The target was an STPR domain-containing protein from the spider Araneus ventricosus, and the sequence used may cover only one domain of it.

Target sequence: MQLTKKATADFQLWQKVARTEEQNNSLLTVMAQRGQKRRAEETEEQRNRGLSDMAQRSQERRAEENRRTKEWLIGQTRRAT

The binder was a helical miniprotein of 91 residues, starting from: PSEREKEQMLVSLIVNYGLQMEALISKVTDKKKKSELTRYMDYASDDMIDVLKKFGSEKSFEEALKEIEELVEESKLVIEDEVKAWLKKNQ

The predicted pose of the binder on its target:
């Protein structure tokens, strides 16, 4: 069969979803400009604190979910005959 | 792949991350929370761009790729958790 034709069509569909190099470079420039602006507006300590605080909240939520799952499993085991 | 193609693969990875995170953050309607999430995303992408700047002169492609992928994975997990938690609380 025309696996080559299907593979070519799938690749072209992928490229229709994918951006051009010019589009990617333009978007990267916008992202870099935002980062530069934040560096000018914030101290390194403020930046590091913002990163740490959000990551810590996420980790604490995951740890709490883990603990509740373990407690539920213990309760289910005791209720099982 | 050529060195230019390798660089464009790294650029694409960073840009894909930014677009994916902006889509997630757009689900958050509270302006303060959206600003907090956007700031976190900007910090993470800035770190990825710093790695990209070192590709070629200080880092091999494999090193730069691994470091950027780790930053993407870690920060994506955090942003996803934060958005999920906010949506649970606020419908």

The site was mostly helical and rich in arginine. Target L27, L28 and M31 formed one nonpolar patch and target L51, M54 and A55 another, with target R34, R38, R39 and R47 between them and target R57, R61 and R62 beyond. Binding was never measured; all structures and effects here came from a structure prediction model. Each mutant was made from and compared with the current lead, the best design up to that point, and only an improvement replaced it.

The first mutant combined R39->Q, Y43->V and D46->Q in binder helix 2. Binder R39 had lain against target R38, binder Y43 against target R38, E42, R47 and L51, and binder D46 had formed salt bridges with target R39 and R47. The set was predicted to be deleterious. Binder Q39 hydrogen-bonded to target E42, but the valine reached only target R47 and L51, and binder Q46 made no salt bridges. Lost aromatic packing may have contributed, though the effects could not be separated.

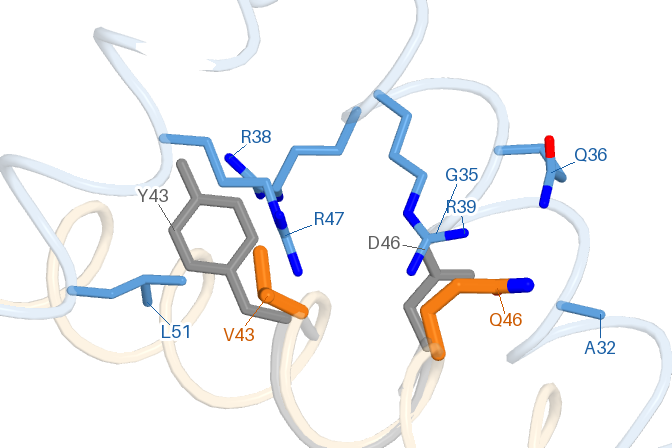
Y43->V and D46->Q near target R38, R39, R47 and L51, with old side chains in gray, new ones in orange and target residues in blue. Here and below, any dashes link polar atoms that lie close in one sampled model; the text goes by what most predictions agree on, which may be fewer bonds.

L19->E, R39->N and D47->K altered binder residues that had contacted target R19, R38 and R47, respectively. Together they were expected to reduce affinity sharply. The binder could not be placed reliably, so its new contacts were unknown. A lysine facing target R47 could plausibly have turned attraction into repulsion.

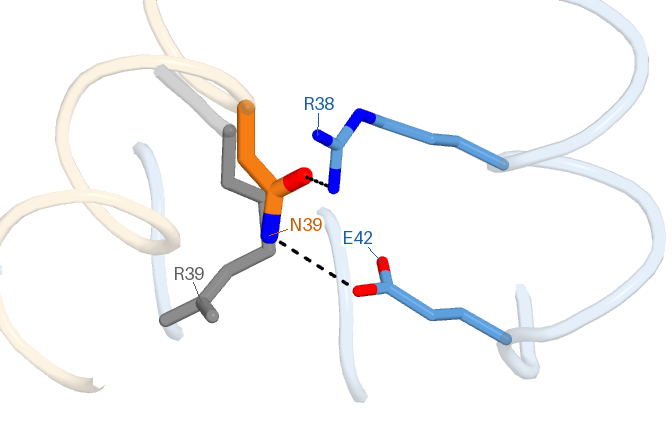
R39->N beside target R38 and E42.

Next came K33->L in helix 2, with E69->Q and E82->F in helix 3. Binder K33 had sat near the like charge of target R57, binder E69 had no stable partner, and binder E82 had touched target M54 while pairing with target R57 and R61. This mutant was predicted to be beneficial and became the current lead. The phenylalanine lay across target M54, R57, S58 and R61, binder D81 picked up a salt bridge to target R61, and the other new residues made no lasting contact. Aromatic packing and relief of repulsion may both have helped.

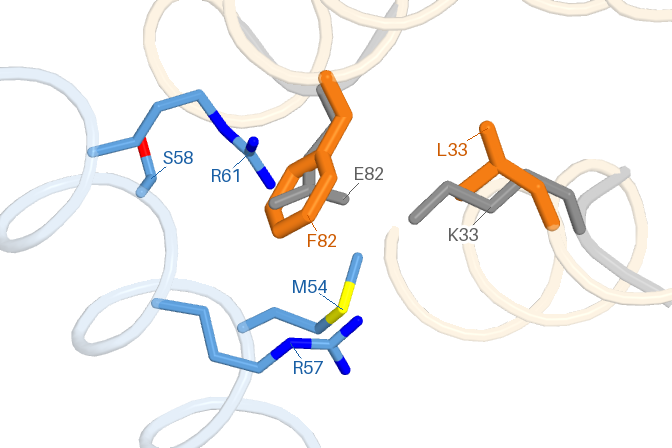
E82->F and K33->L with target M54, R57, S58 and R61.

R39->Q was then tried alone, replacing the binder arginine that rested on target R38. The substitution was expected to reduce affinity. Glutamine kept that packing and hydrogen-bonded to target E42, while binder L37 met target M54 and binder D46 lost its salt bridge to target R47. These mixed changes did not clearly explain the decline.

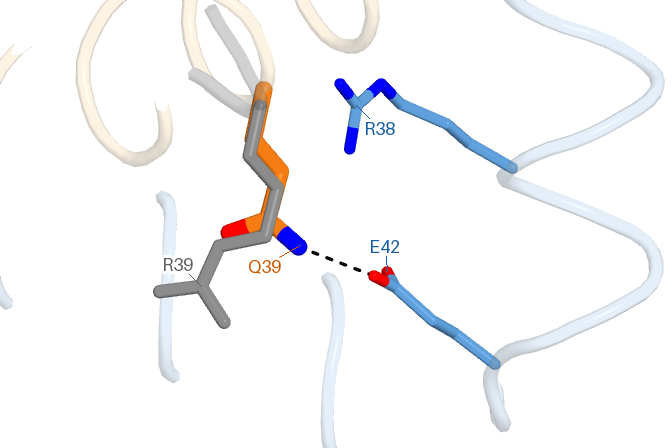
R39->Q beside target R38 and E42.

V15->T, S45->M and A85->V changed one position in each helix. Binder V15 had packed against target N24, L27 and L28, binder S45 had grazed target M31, and binder A85 had met target R61. The combination was predicted to be deleterious. Threonine hydrogen-bonded to target N24, valine stayed on target R61, and methionine settled against target M31, which lost contact with binder I14 and I49. The methionine may have displaced better packing, or the threonine hydroxyl may have suited the leucine patch poorly.

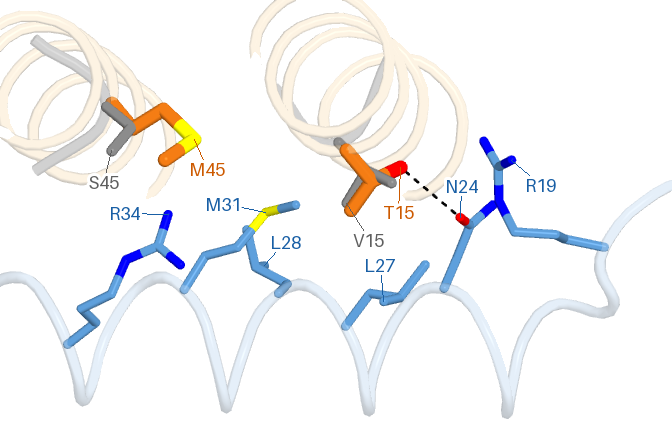
V15->T and S45->M near target N24, L27, L28 and M31.

D46->A replaced the helix 2 aspartate that lay over target G35 and paired with target R39 and R47. It was expected to enhance affinity and was carried forward. Alanine only brushed target G35 and R39, but binder R39 now formed a salt bridge with target E42 and a hydrogen bond to the backbone of target Q46. Although some other contacts were lost, a small residue opposite the glycine probably let the helices settle together more comfortably.

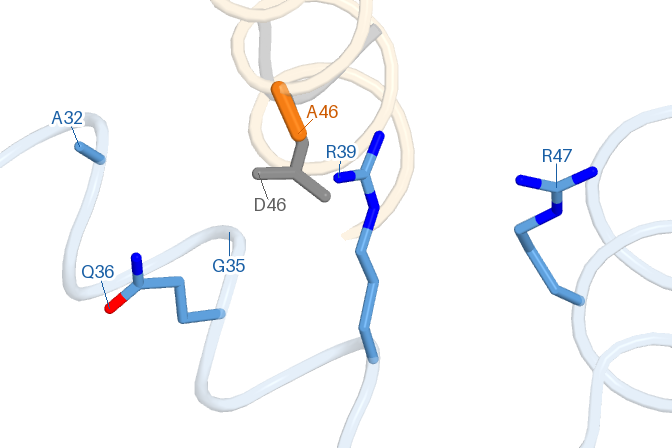
D46->A facing target G35, R39 and R47.

At the same position, A46->F exchanged that light contact with target G35 and R39 for an aromatic ring. The substitution was predicted to be deleterious, so alanine stayed. Phenylalanine touched more of the target, spanning its A32, G35, Q36 and R39, but the extra contact may have amounted to crowding.

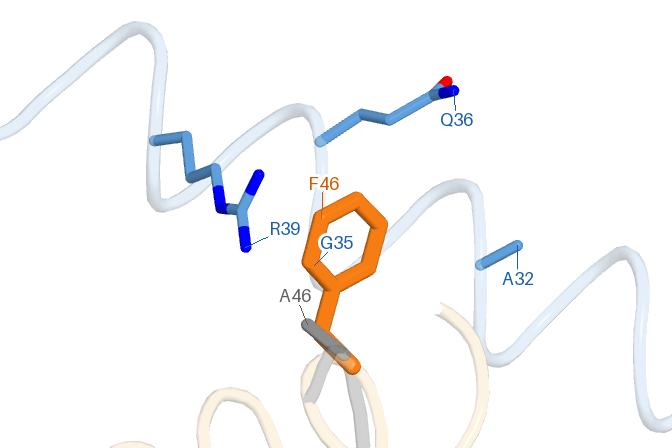
A46->F against target A32, G35, Q36 and R39.

In helix 1, I14->F changed a residue nestled against target L28 and M31. A large reduction in affinity was expected. The ring kept both partners, but binder I49 lost contact with target M31, suggesting that the added bulk disturbed a closely fitted nonpolar cluster.

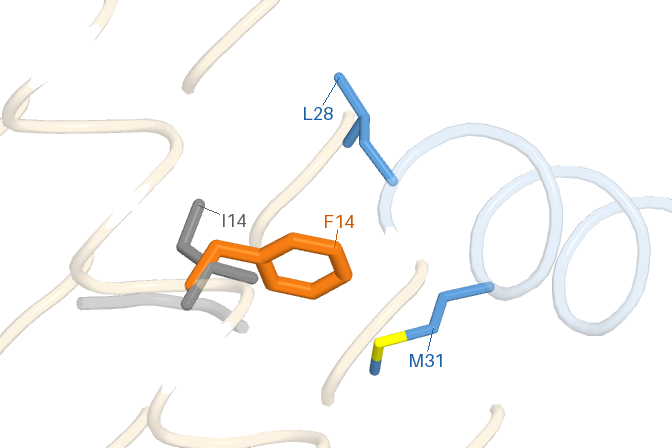
I14->F with target L28 and M31.

A44->I and V78->I were made together. Binder A44 in helix 2 had no persistent target contact, while binder V78 in helix 3 sat on target A55 and S58. The pair was predicted to be beneficial and entered the current lead. Neither position gained a partner, although binder D47 recovered a salt bridge to target R47 that had disappeared with D46->A. Better filling of space, at the interface or within the binder, was a possible reason.

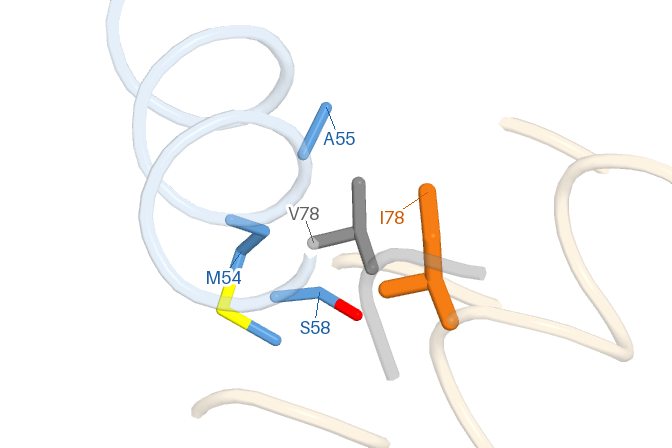
V78->I near target M54, A55 and S58.

Another mutant carried L33->Y, D47->R and F82->E. Binder L33 had been free of the target, binder D47 had paired with target R39 and R47, and binder F82 had covered target M54, R57, S58 and R61. It was predicted to be strongly deleterious. Tyrosine and arginine only skimmed target R57 and L51, respectively, and glutamate restored the original salt bridges to target R57 and R61. These apparently could not offset losing the ring and placing a positive charge among target arginines.

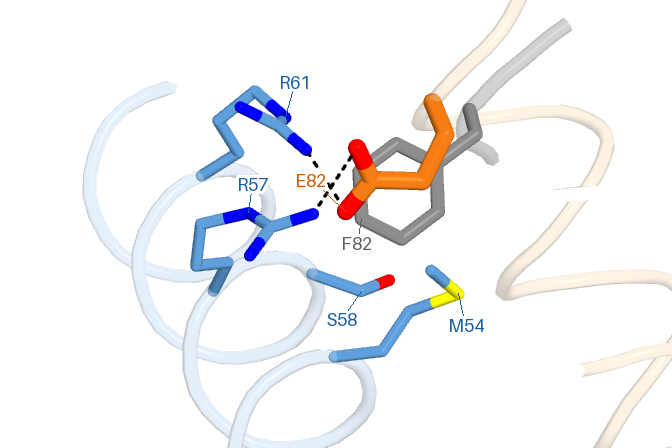
F82->E with target M54, R57, S58 and R61.

L19->V shortened a helix 1 residue that leaned on target R19, and the accompanying E80->S changed a helix 3 residue with no regular partner. The predicted effect was neutral. Valine made glancing contact with target R19 and L27 and serine made none, so close packing at binder position 19 seemed dispensable.

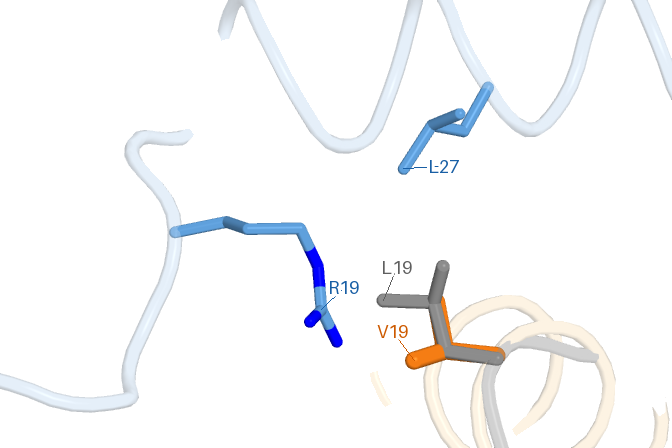
L19->V near target R19 and L27.

K27->N affected a helix 1 lysine that had no sustained contact with the target. Affinity was expected to stay about the same. Asparagine was equally unengaged, which probably explained the indifference.

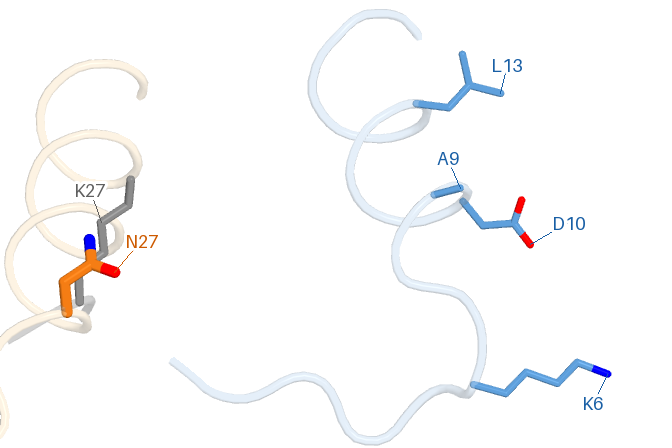
K27->N with target K6, A9, D10 and L13.

Q8->K replaced a helix 1 glutamine that touched target E21 and hydrogen-bonded to target N25. It was predicted to be neutral. Lysine gave up the hydrogen bond and formed a salt bridge with target E21, apparently an even trade.

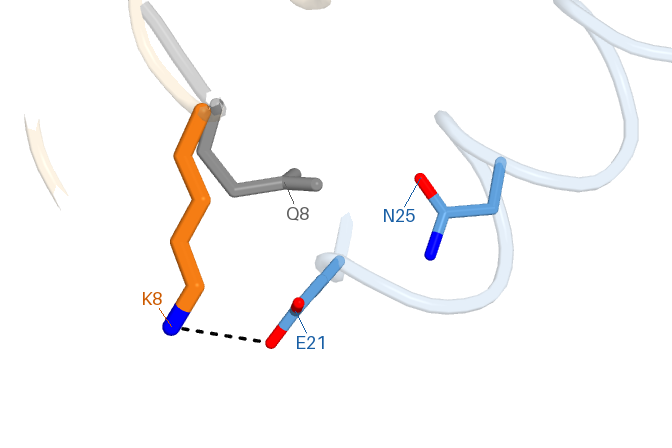
Q8->K beside target E21 and N25.

I49->L was paired with D81->E. Binder I49 had fitted against target L28, M31 and A32, and binder D81 had engaged target S58, R61 and R62. Despite their conservative chemistry, these substitutions were expected to reduce affinity greatly. Leucine missed target M31, glutamate paired with target R62 instead of R61, and binder A85 came away from target R61. Side-chain shape or reach therefore seemed important at one or both positions.

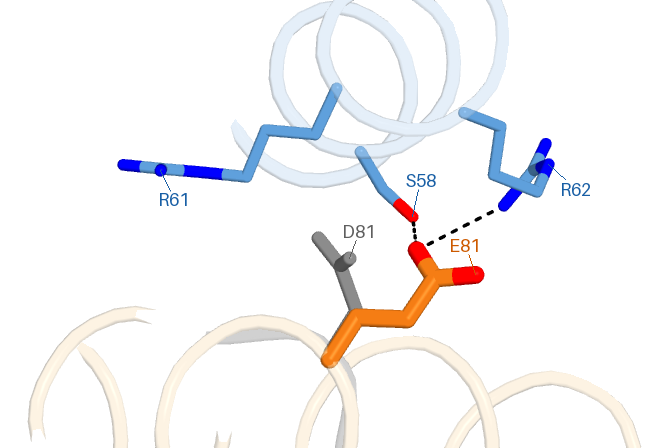
D81->E with target S58, R61 and R62.

M41->K, Y43->R and D47->N all fell in helix 2. Binder M41 had brushed target R34, binder Y43 had lain among target R38, R39, E42, R47 and L51, and binder D47 had bridged target R39 and R47. The mutant was predicted to be highly deleterious. Lysine sat near the like charge of target R34, arginine paired with target E42 but packed less widely, and asparagine offered only a hydrogen bond to target R47. Added positive charge probably suited this basic surface badly.

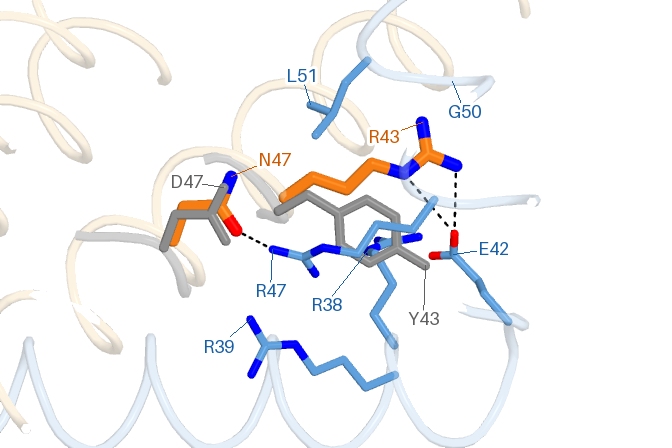
Y43->R and D47->N among target R38, R39, E42, R47 and L51.

S12->Y enlarged a helix 1 residue at the fringe of target R19 and N24. Little change in affinity was expected. Tyrosine made the same marginal contacts, suggesting that its ring found no surface to bury.

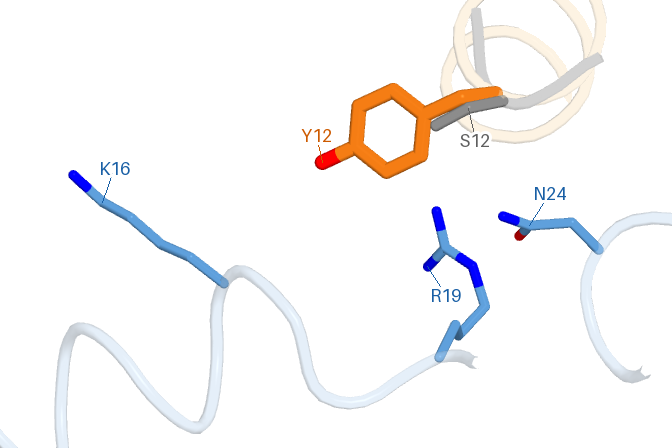
S12->Y near target K16, R19 and N24.

L19->M and K88->M replaced the binder leucine resting on target R19 and a helix 3 lysine outside the interface. The result was predicted to be neutral. Binder M19 kept the contact with target R19 and binder M88 found no partner, consistent with an essentially unchanged interface.

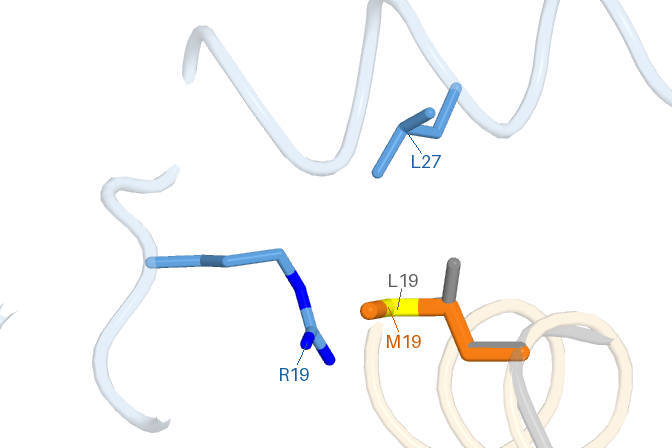
L19->M near target R19 and L27.

I14->W in helix 1 came with D81->N in helix 3. Binder I14 had rested against target L28 and M31, while binder D81 had hydrogen-bonded to target S58, paired with target R61 and touched target R62. The pair was predicted to be severely deleterious. No dependable arrangement of the complex emerged, leaving the new contacts unknown. Tryptophan may have crowded the nonpolar cluster, as phenylalanine seemed to at that position, and losing the negative charge beside target R61 may also have mattered.

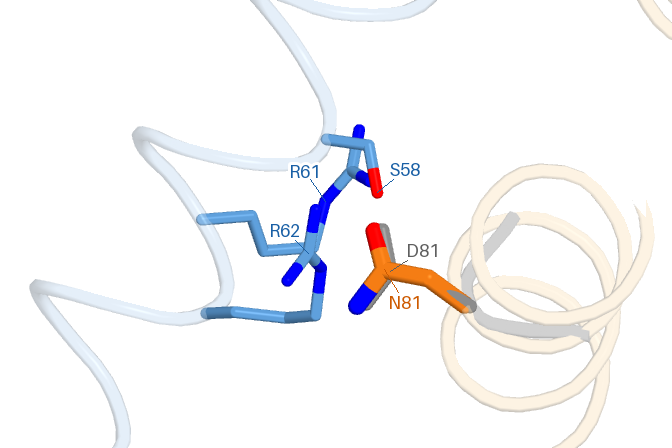
D81->N with target S58, R61 and R62, with the mutant superimposed on the pose of the current lead.

L19->M was also combined with A23->F and I78->Q. Binder L19 had touched target R19, binder A23 had no stable partner, and binder I78 had packed against target A55 and S58. This mutant was expected to reduce affinity markedly. Methionine reached target W14 and R19 and phenylalanine reached target F11, but glutamine only grazed target M54, A55 and S58, and binder Y43 and L77 lost packing. Since L19->M had been tolerated, the likelier causes were the polar residue at binder position 78 or the new ring at 23.

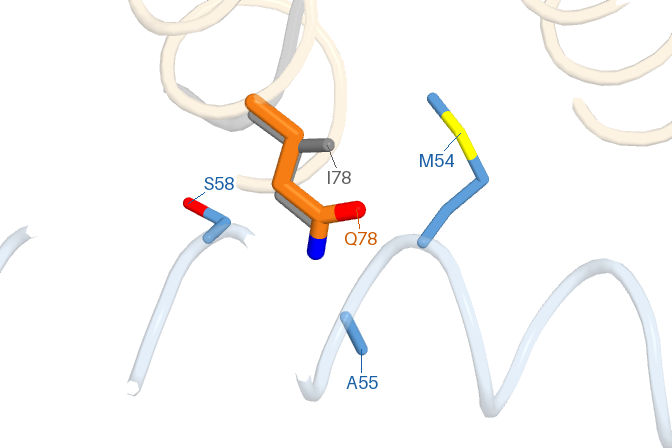
I78->Q near target M54, A55 and S58.

The best design overall carried K33->L, A44->I, D46->A, E69->Q, V78->I and E82->F, which together were expected to enhance affinity greatly over the starting binder.

Final sequence: PSEREKEQMLVSLIVNYGLQMEALISKVTDKKLKSELTRYMDYISADMIDVLKKFGSEKSFEEALKEIQELVEESKLIIEDFVKAWLKKNQ

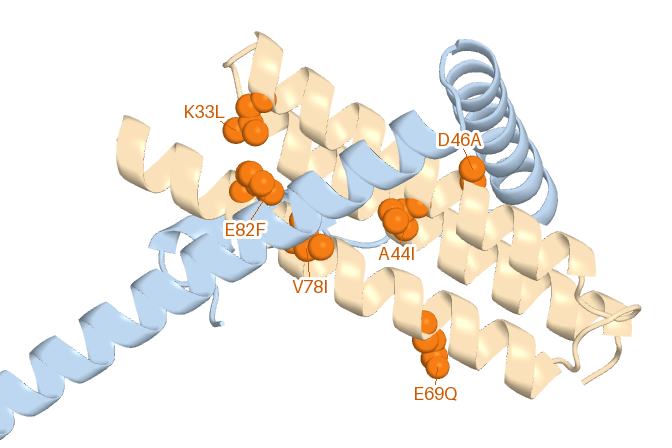
The final complex, with the target in pale blue, the binder in pale orange and the side chains that differ from the start as orange spheres.

The predictions favored a binder that fitted both nonpolar patches closely and met the surrounding arginines with acidic or aromatic side chains. Binder V11, I14, V15 and I49 supplied branched aliphatic groups around target L28 and M31. In the middle of the site, the preferred binder residues were arginine at 39 and tyrosine at 43 near target E42, a small alanine at 46 opposite target G35, and aspartate at 47 facing target R39 and R47. In helix 3 they were a nonpolar isoleucine at 78, aspartate at 81 and a phenylalanine at 82 lying across target M54, R57, S58 and R61. Of these preferences, only those at binder positions 14, 39 and 46 were isolated by single substitutions. Binder positions 8, 12, 19, 27, 80 and 88 tolerated some change without gain. The predictions disfavored aromatic bulk at binder 14 or 46 and glutamine at 39, along with combinations that removed the ring at 43 or 82, neutralized or reversed the charge at 47, altered 49 or 81, or made 78 polar.